The target is a DUF4926 domain-containing protein from Fusobacterium.

Target sequence: MKMEELIPYFDKKVVVYFTDGTSRYGILSGTESEENEEGEYTGRELLVLDVSKHSYMSFLPEEIKKVDIIER

Starting binder sequence: QRRRRRRRRDRRGSESFIPSEAALRAILDEHPELTPENREAALRIWRRLARMSPAERRAFAPSVRFPTPGPGRYVHIDFV

Backbone model:
Amino acid sequence: MKMEELIPYFDKKVVVYFTDGTSRYGILSGTESEENEEGEYTGRELLVLDVSKHSYMSFLPEEIKKVDIIER
Amino acid sequence: QRRRRRRRRDRRGSESFIPSEAALRAILDEHPELTPENREAALRIWRRLARMSPAERRAFAPSVRFPTPGPGRYVHIDFV
């Protein structure tokens, strides 16, 4: 997907389906800038999916096949 | 129009915590995409933090990022 297509899903409980056939449930809470191993910004923006109180995933929009809102 | 949320970082100026080893393993188990190598790395970082003083932990920077098999995908665990 593209970043602009994801704006309606922010702050929603969702299932994110990845292009590799896996999926994850969480709250799509925003974006962050990608960093390389040296801590430098790569110029790519990642989506943030909150999975638990102490962990989250981040990923490129290109990794997303689709997003389904679970409701709320 | 762009939305940015930096929830976890906005909270980090206050009390942080080091999970017990059991709690860390439970967090890791919520992320089946982590490789065995990722899990080992997380445990090594936790052991290092457990030997630090509270002041050293705050200076260490509390979030650790693990690359996963998908390009441009990461798992983040807040240790503090």

Nothing here is measured: every structure and every outcome is a computed prediction.

How does alanine in place of the binder's Val75 change affinity for the target?

Prediction: It probably leaves it unchanged. Valine, in the binder's second strand, only grazes the target's Tyr56 and Met57, and alanine does the same, so the extra methyl groups seem to contribute little. The starting design remains the incumbent, the best so far.

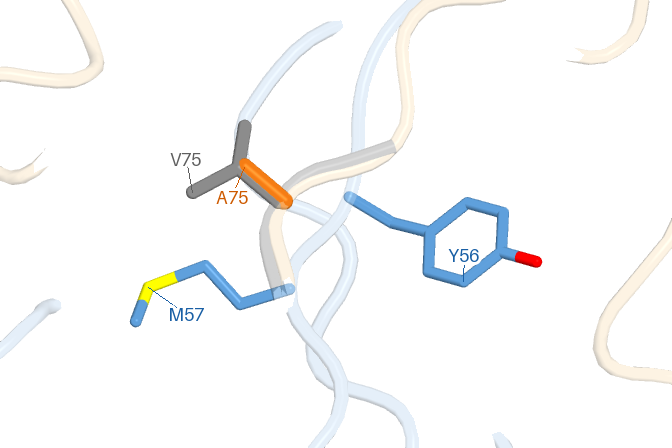
Alanine in place of Val75 beside target Tyr56 and Met57, with the old side chain gray, the new one orange and target residues blue. Throughout, dashed lines are the polar contacts of just the one model drawn; some don't hold up in repeat predictions, and the text doesn't count them.

Would arginine in place of Ser14 make this binder worse or better?

Prediction: Better. Neither residue, in the first helix, holds a lasting contact with the target. Nearby, however, binder Ser16 and Asp78 gain backbone hydrogen bonds to target His54, and binder Ile18 settles against it, suggesting an indirect benefit. Arg14 is carried forward.

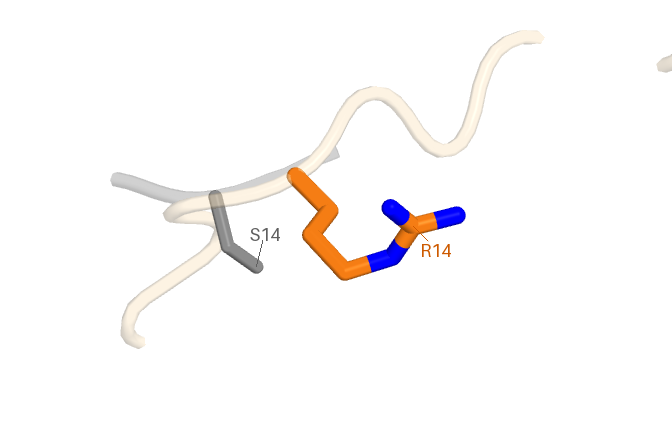
Arginine in place of Ser14, with the old binder laid onto the new pose.

How does a design with tyrosine in place of Arg3 and valine in place of His31 compare with the incumbent?

Prediction: It probably underperforms by a wide margin. Both are loop positions. Arg3 only brushes target Thr31 and Glu45, whereas His31 rests against target Val51 and Ser55 and hydrogen-bonds to the latter. The variant cannot be placed reliably on the target. Losing His31's contacts is a plausible cause, but neither replacement is tested alone.

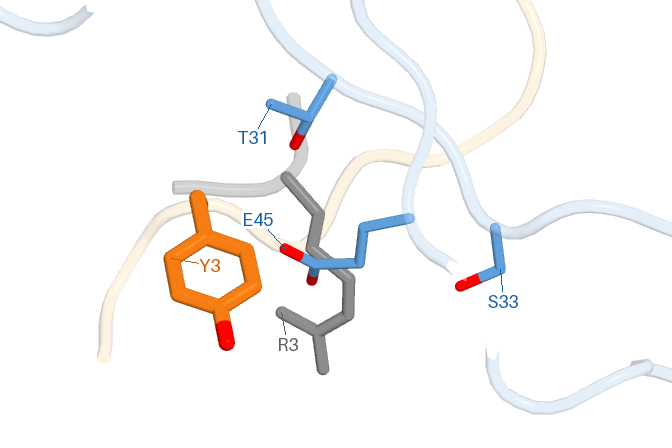
Tyrosine in place of Arg3, laid onto the earlier pose near target Thr31, Ser33 and Glu45.

Is a design with glutamine in place of Asp78 worth synthesizing for tighter binding?

Prediction: No, it probably binds worse. This second-strand position keeps its backbone pairing with target His54 but gives up its other contacts there and leans on target Tyr56. The pose shifts, and binder Ser16 and Ile18 leave His54 as Phe17 arrives. In this setting, the rearrangement around the histidine may be the cost.

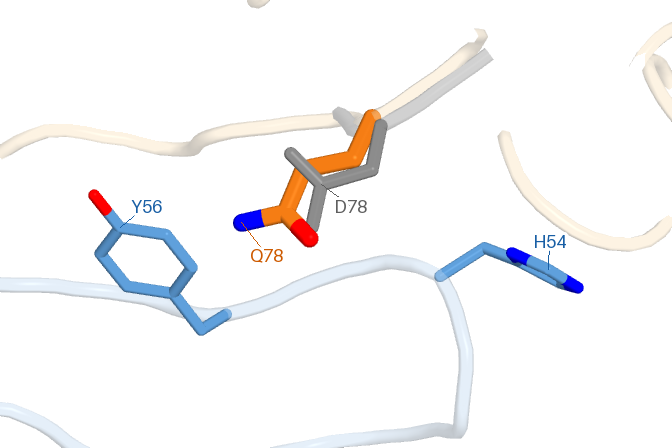
Glutamine in place of Asp78, with target His54 and Tyr56.

Do leucine in place of Arg4, alanine in place of Asp10 and leucine in place of Arg65 raise binding?

Prediction: They don't; they lower it. In the binder's opening loop, Leu4 gains contact with target Glu32, while position 10 stays unengaged. In its first strand, Leu65 loses arginine's contact with target Glu35, and several contacts with target His54 also go. Removing a positive charge beside an acidic loop may hurt, though the blame cannot be divided.

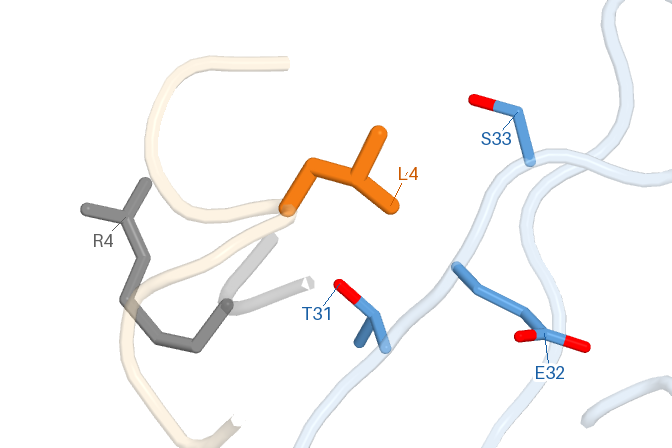
Leucine in place of Arg4, with target Thr31, Glu32 and Ser33.

How do valine in place of Ile27 and phenylalanine in place of His31 change affinity?

Prediction: They probably raise it. Valine, in the second helix, preserves isoleucine's contact with target His54. Phenylalanine gives up the hydrogen bond to target Ser55 but still lies against that residue and Val51, and now reaches the target's Arg24 and Met57. A larger, nonpolar ring plausibly covers this patch better, although the gain belongs to the pair. Both join the incumbent.

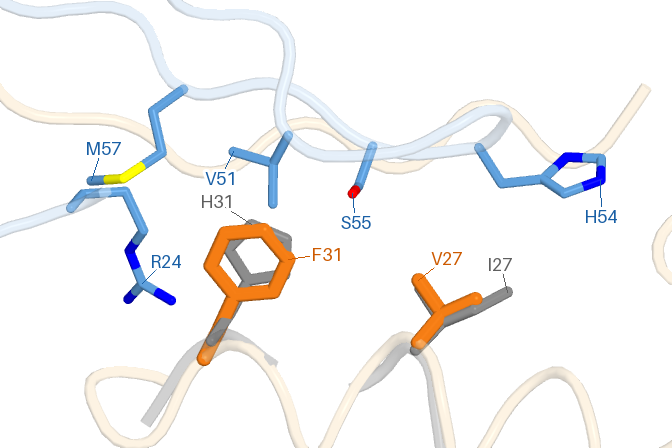
Phenylalanine in place of His31 and valine in place of Ile27, with target Arg24, Val51, His54, Ser55 and Met57.

Would proline in place of Ile18 and asparagine in place of Gly70 make binding worse or better?

Prediction: Worse. Both loop residues look accommodated: Pro18 still touches target His54, and Asn70 adds a hydrogen bond to target Asp20. Elsewhere, binder Arg73 shifts its packing from target Glu63 to Met57, and a backbone hydrogen bond to His54 passes from binder Asp78 to Ser16. These trades do not clearly explain the decline.

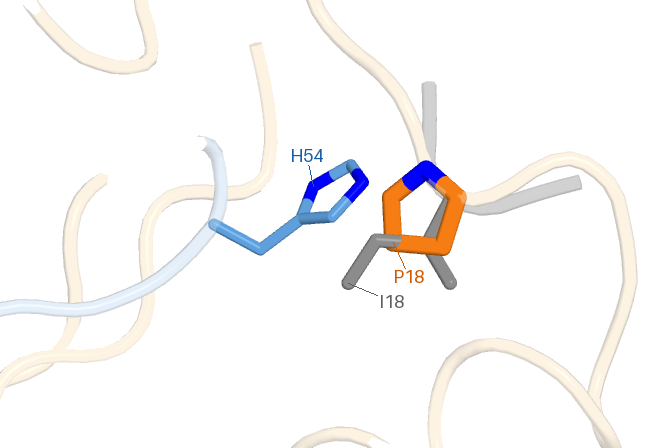
Proline in place of Ile18, with target His54.

How does the binder fare with lysine in place of Arg11, methionine in place of Arg14 and lysine in place of Ile18?

Prediction: It probably falls far below the incumbent. The first helix loses Arg11's salt bridge to target Asp50 and Arg14's glancing contact with target Lys53, and the following loop loses Ile18's packing against target His54. None of the new residues engages steadily. Even lysine, with arginine's charge, fails to keep the bridge here, and the losses may compound.

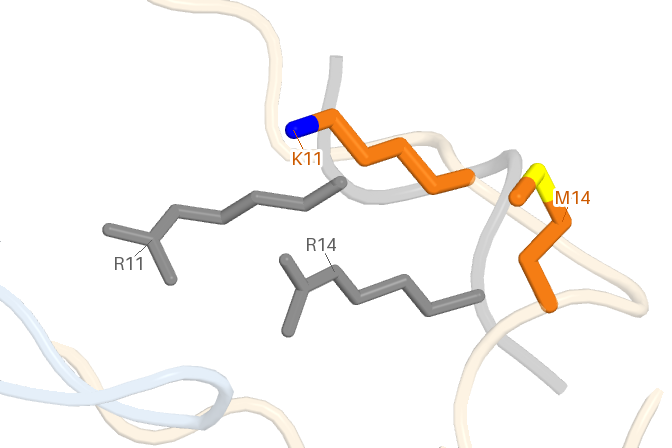
Lysine in place of Arg11 and methionine in place of Arg14, with the old binder laid onto the new pose.

If tighter binding is the goal, is glutamate in place of Tyr74 worth making?

Prediction: No, it probably binds more weakly. From the second strand, tyrosine hydrogen-bonds to target Glu34 and lies against both it and Leu46. Glutamate retains only the backbone pairing with target Ser58, and the binder's Gly72, Arg73 and His76 lose contacts too. The likely trouble is a missing ring, together with a negative charge near Glu34.

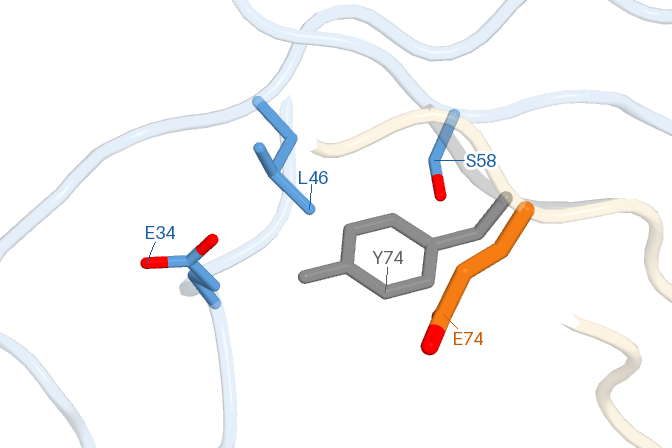
Glutamate in place of Tyr74, with target Glu34, Leu46 and Ser58.

Does histidine in place of Phe17 raise binding?

Prediction: It doesn't; it lowers it. This loop phenylalanine only skims target His54, and histidine makes no lasting contact. Yet binder Ile18 and Asp78 both stop packing against His54, so Phe17 may help position its neighbours in this incumbent.

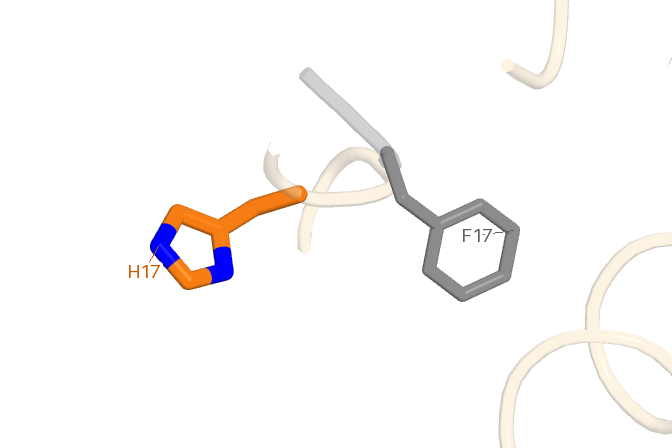
Histidine in place of the binder's Phe17.

What happens to affinity with phenylalanine in place of Arg5, asparagine in place of Arg8 and serine in place of Val27?

Prediction: It probably drops sharply, and no dependable pose emerges. The loop arginines do little in the incumbent, with only Arg8 grazing target Ser29, while Val27 sits against target His54. A small polar serine may weaken that packing or its own helix, but the loss of positive charge could also matter.

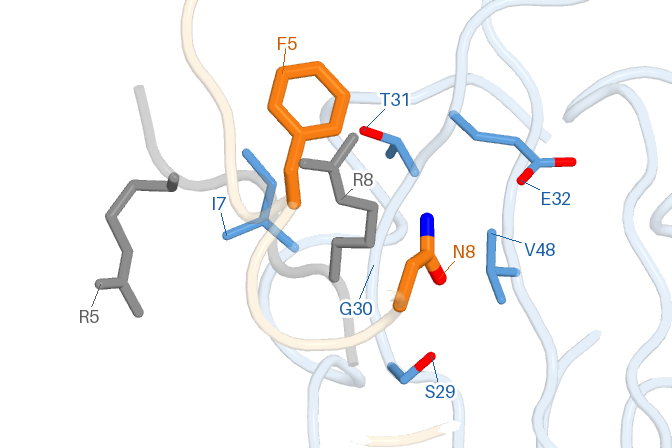
Asparagine in place of Arg8 and phenylalanine in place of Arg5, laid onto the earlier pose near target residues including Ser29, Thr31 and Glu32.

Would isoleucine in place of Pro19, glutamate in place of Ala23 and glutamine in place of Asp78 make the binder worse or better?

Prediction: Better. Unlike proline, Ile19 reaches target His54 from its loop, taking over from binder Ile18. Position 23, in the second helix, stays off the interface. Gln78 keeps aspartate's contacts with His54 and adds target Tyr56. Since glutamine alone is unfavorable in an earlier design, its effect seems to depend on its surroundings, or its companions outweigh it. All three are carried forward.

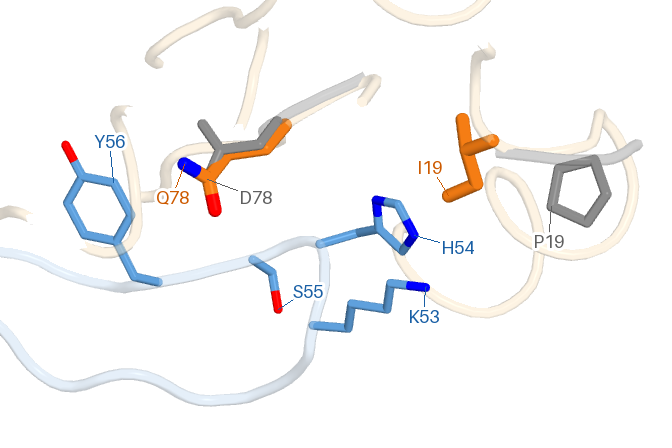
Glutamine in place of Asp78 and isoleucine in place of Pro19, with target Lys53, His54, Ser55 and Tyr56.

How does alanine in place of Arg6 measure up against the incumbent?

Prediction: It probably matches it. This loop arginine has only a marginal contact with target Thr31, and alanine has no steady one, so little appears to be at stake. The incumbent stays.

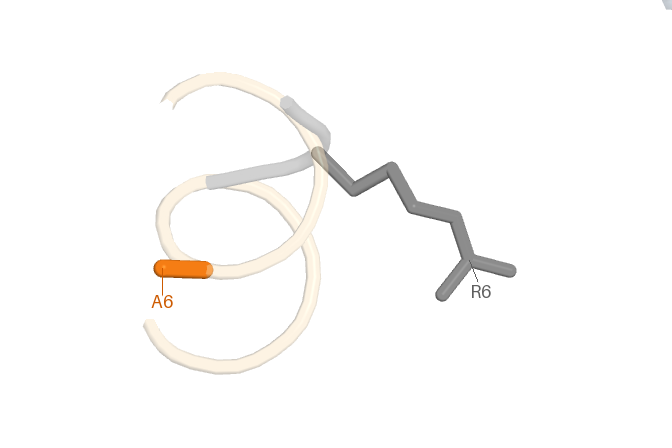
Alanine in place of Arg6, with the old binder laid onto the new pose.

Is a design with histidine in place of Phe17 and alanine in place of Asp29 worth synthesizing for tighter binding?

Prediction: Probably not; binding looks unchanged. Neither loop position 17 nor helical position 29 engages the target steadily, before or after. Binder Arg73 gains a hydrogen bond to target Thr22 without evident benefit, and neither replacement is kept.

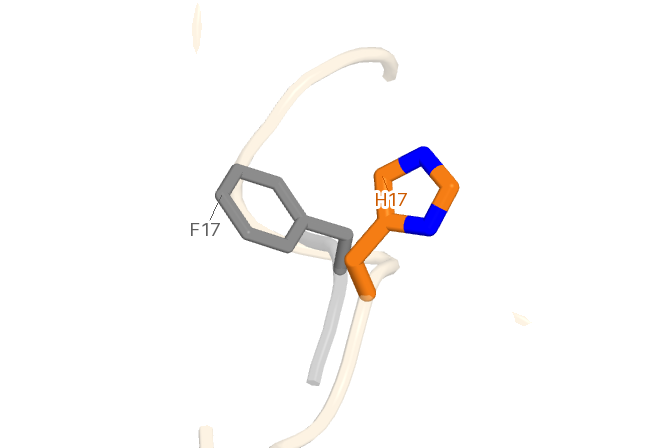
Histidine in place of Phe17 in the binder.

Do threonine in place of Ser53 and asparagine in place of His76 raise binding?

Prediction: They don't; binding is flat. The binder's loop position 53 stays out of contact. In the second strand, Asn76 keeps histidine's hydrogen bonds with target Tyr56 and Ser58 but loses the target's Glu32 and Met57. Binder Arg65 now forms a salt bridge with Glu32, which may compensate. The incumbent stands.

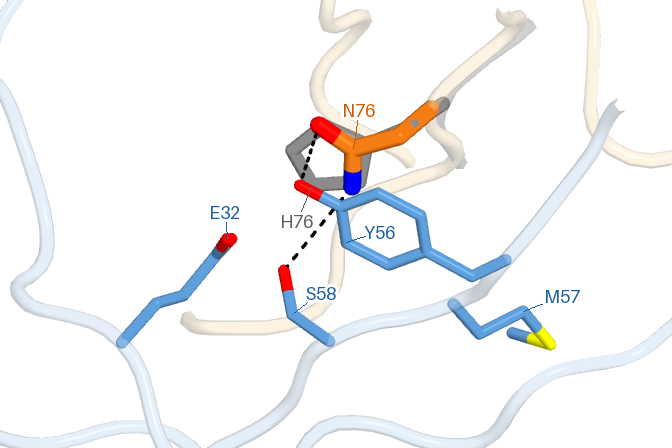
Asparagine in place of His76, with target Glu32, Tyr56, Met57 and Ser58.

How do glutamine in place of Arg65, valine in place of Arg73 and asparagine in place of Phe79 change affinity?

Prediction: They probably lower it greatly, leaving no trustworthy pose. In the incumbent's second strand, Arg73 stretches across target Phe18, Met57 and Phe59 and forms salt bridges with target Asp20 and Glu63. Valine has neither the reach nor the charge, making it the leading suspect. However, Arg65's hydrogen bond to the backbone of target Glu35 and Phe79's faint contact with target His54 are also at stake.

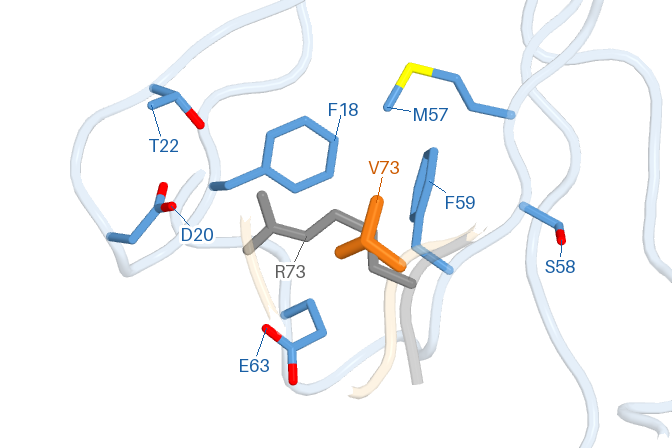
Valine in place of Arg73, with target residues including Phe18, Asp20, Met57, Phe59 and Glu63.

Would histidine in place of Phe17, on its own, make the present incumbent worse or better?

Prediction: Neither better nor worse. Neither ring holds a contact with the target. The same replacement is costly earlier, when binder Ile18 lies against target His54; with Ile19 in that role, the loop may no longer depend on Phe17. The incumbent is retained.

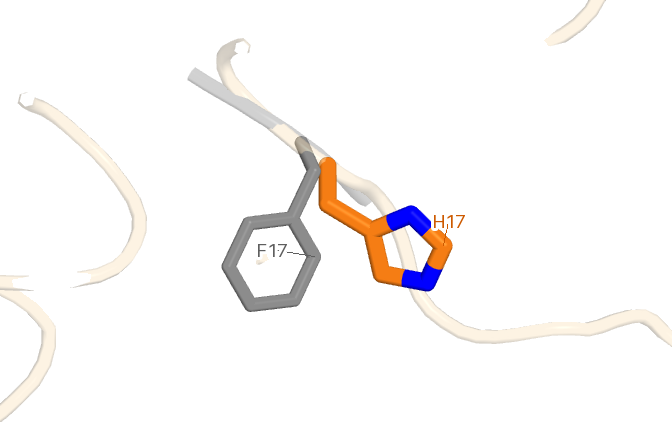
The binder with histidine in place of Phe17.

How do leucine in place of Arg8 and leucine in place of Arg9 compare with the incumbent?

Prediction: The design probably matches it. These loop positions have no lasting target contact with either side chain, so their charges appear dispensable here. The leucines are not adopted.

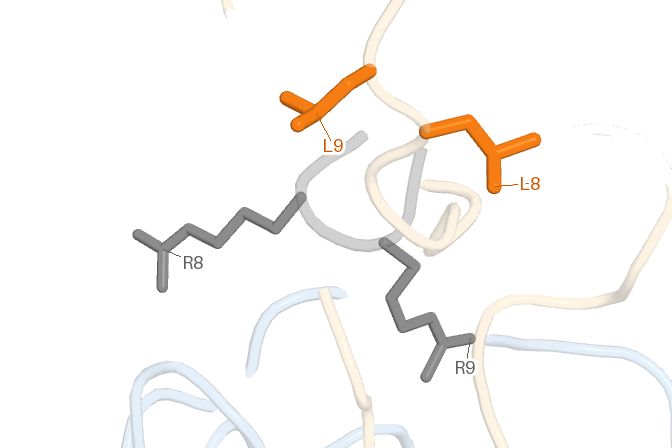
Leucines in place of Arg8 and Arg9, with the old binder laid onto the new pose.

Is a design with asparagine in place of Gly70 and asparagine in place of His76 worth making for tighter binding?

Prediction: Yes, it is likely worth it. Where glycine only brushes target Glu63, Asn70 hydrogen-bonds to target Asp20. Asn76 keeps hydrogen bonds with target Tyr56 and Ser58 while releasing Glu32 and Met57. Binder Arg65 leaves the backbone of target Glu35 for that of Ser33 and forms a salt bridge with Glu32. Neither asparagine brings a gain with its earlier partner, so the credit goes to the pair, and both are kept.

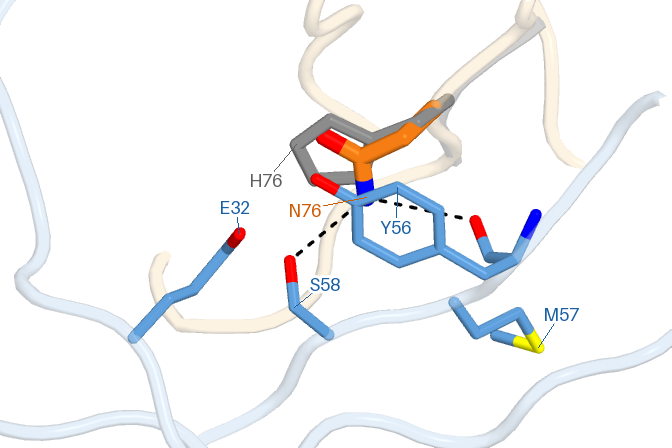
Asparagine in place of His76, beside target Glu32, Tyr56, Met57 and Ser58.

This design is the best overall, with a confidently modelled interface and predicted binding far better than at the start. It carries Arg14, Ile19, Glu23, Val27, Phe31, Asn70, Asn76 and Gln78.

Final binder sequence: QRRRRRRRRDRRGRESFIISEAELRAVLDEFPELTPENREAALRIWRRLARMSPAERRAFAPSVRFPTPNPGRYVNIQFV

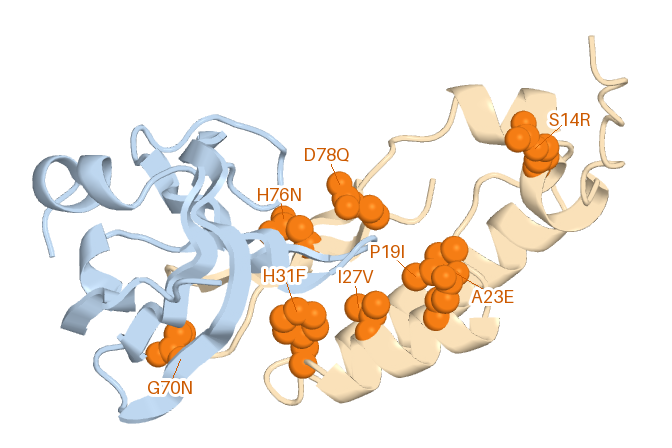
The whole final complex, with the target pale blue, the binder pale orange and side chains that differ from the start as orange spheres.

What, then, does this target want from a binder? The predictions favor a strand laid alongside its own, with binder positions 72, 74, 76 and 78 pairing backbone to backbone with target Leu60, Ser58, Tyr56 and His54. Along that strand, they favor a long, positive side chain at 73, crossing a hydrophobic patch to reach target Asp20 and Glu63, and a hydrogen-bonding aromatic at 74, against target Glu34 and Leu46. Compact amides suit binder positions 70 and 76 together, with arginine at 65 facing the target's acidic stretch around Glu32.

The predictions also favor nonpolar cover nearby: an aromatic ring at binder position 31 over target Arg24, Val51, Ser55 and Met57, and branched hydrophobic residues at binder positions 19 and 27 against target His54 and Ser55. They disfavor an acid at binder position 74 and changes that strip packing from target His54. On the weaker evidence of combined replacements, they also disfavor valine at binder positions 31 or 73, serine at 27 and loss of the arginine at 65.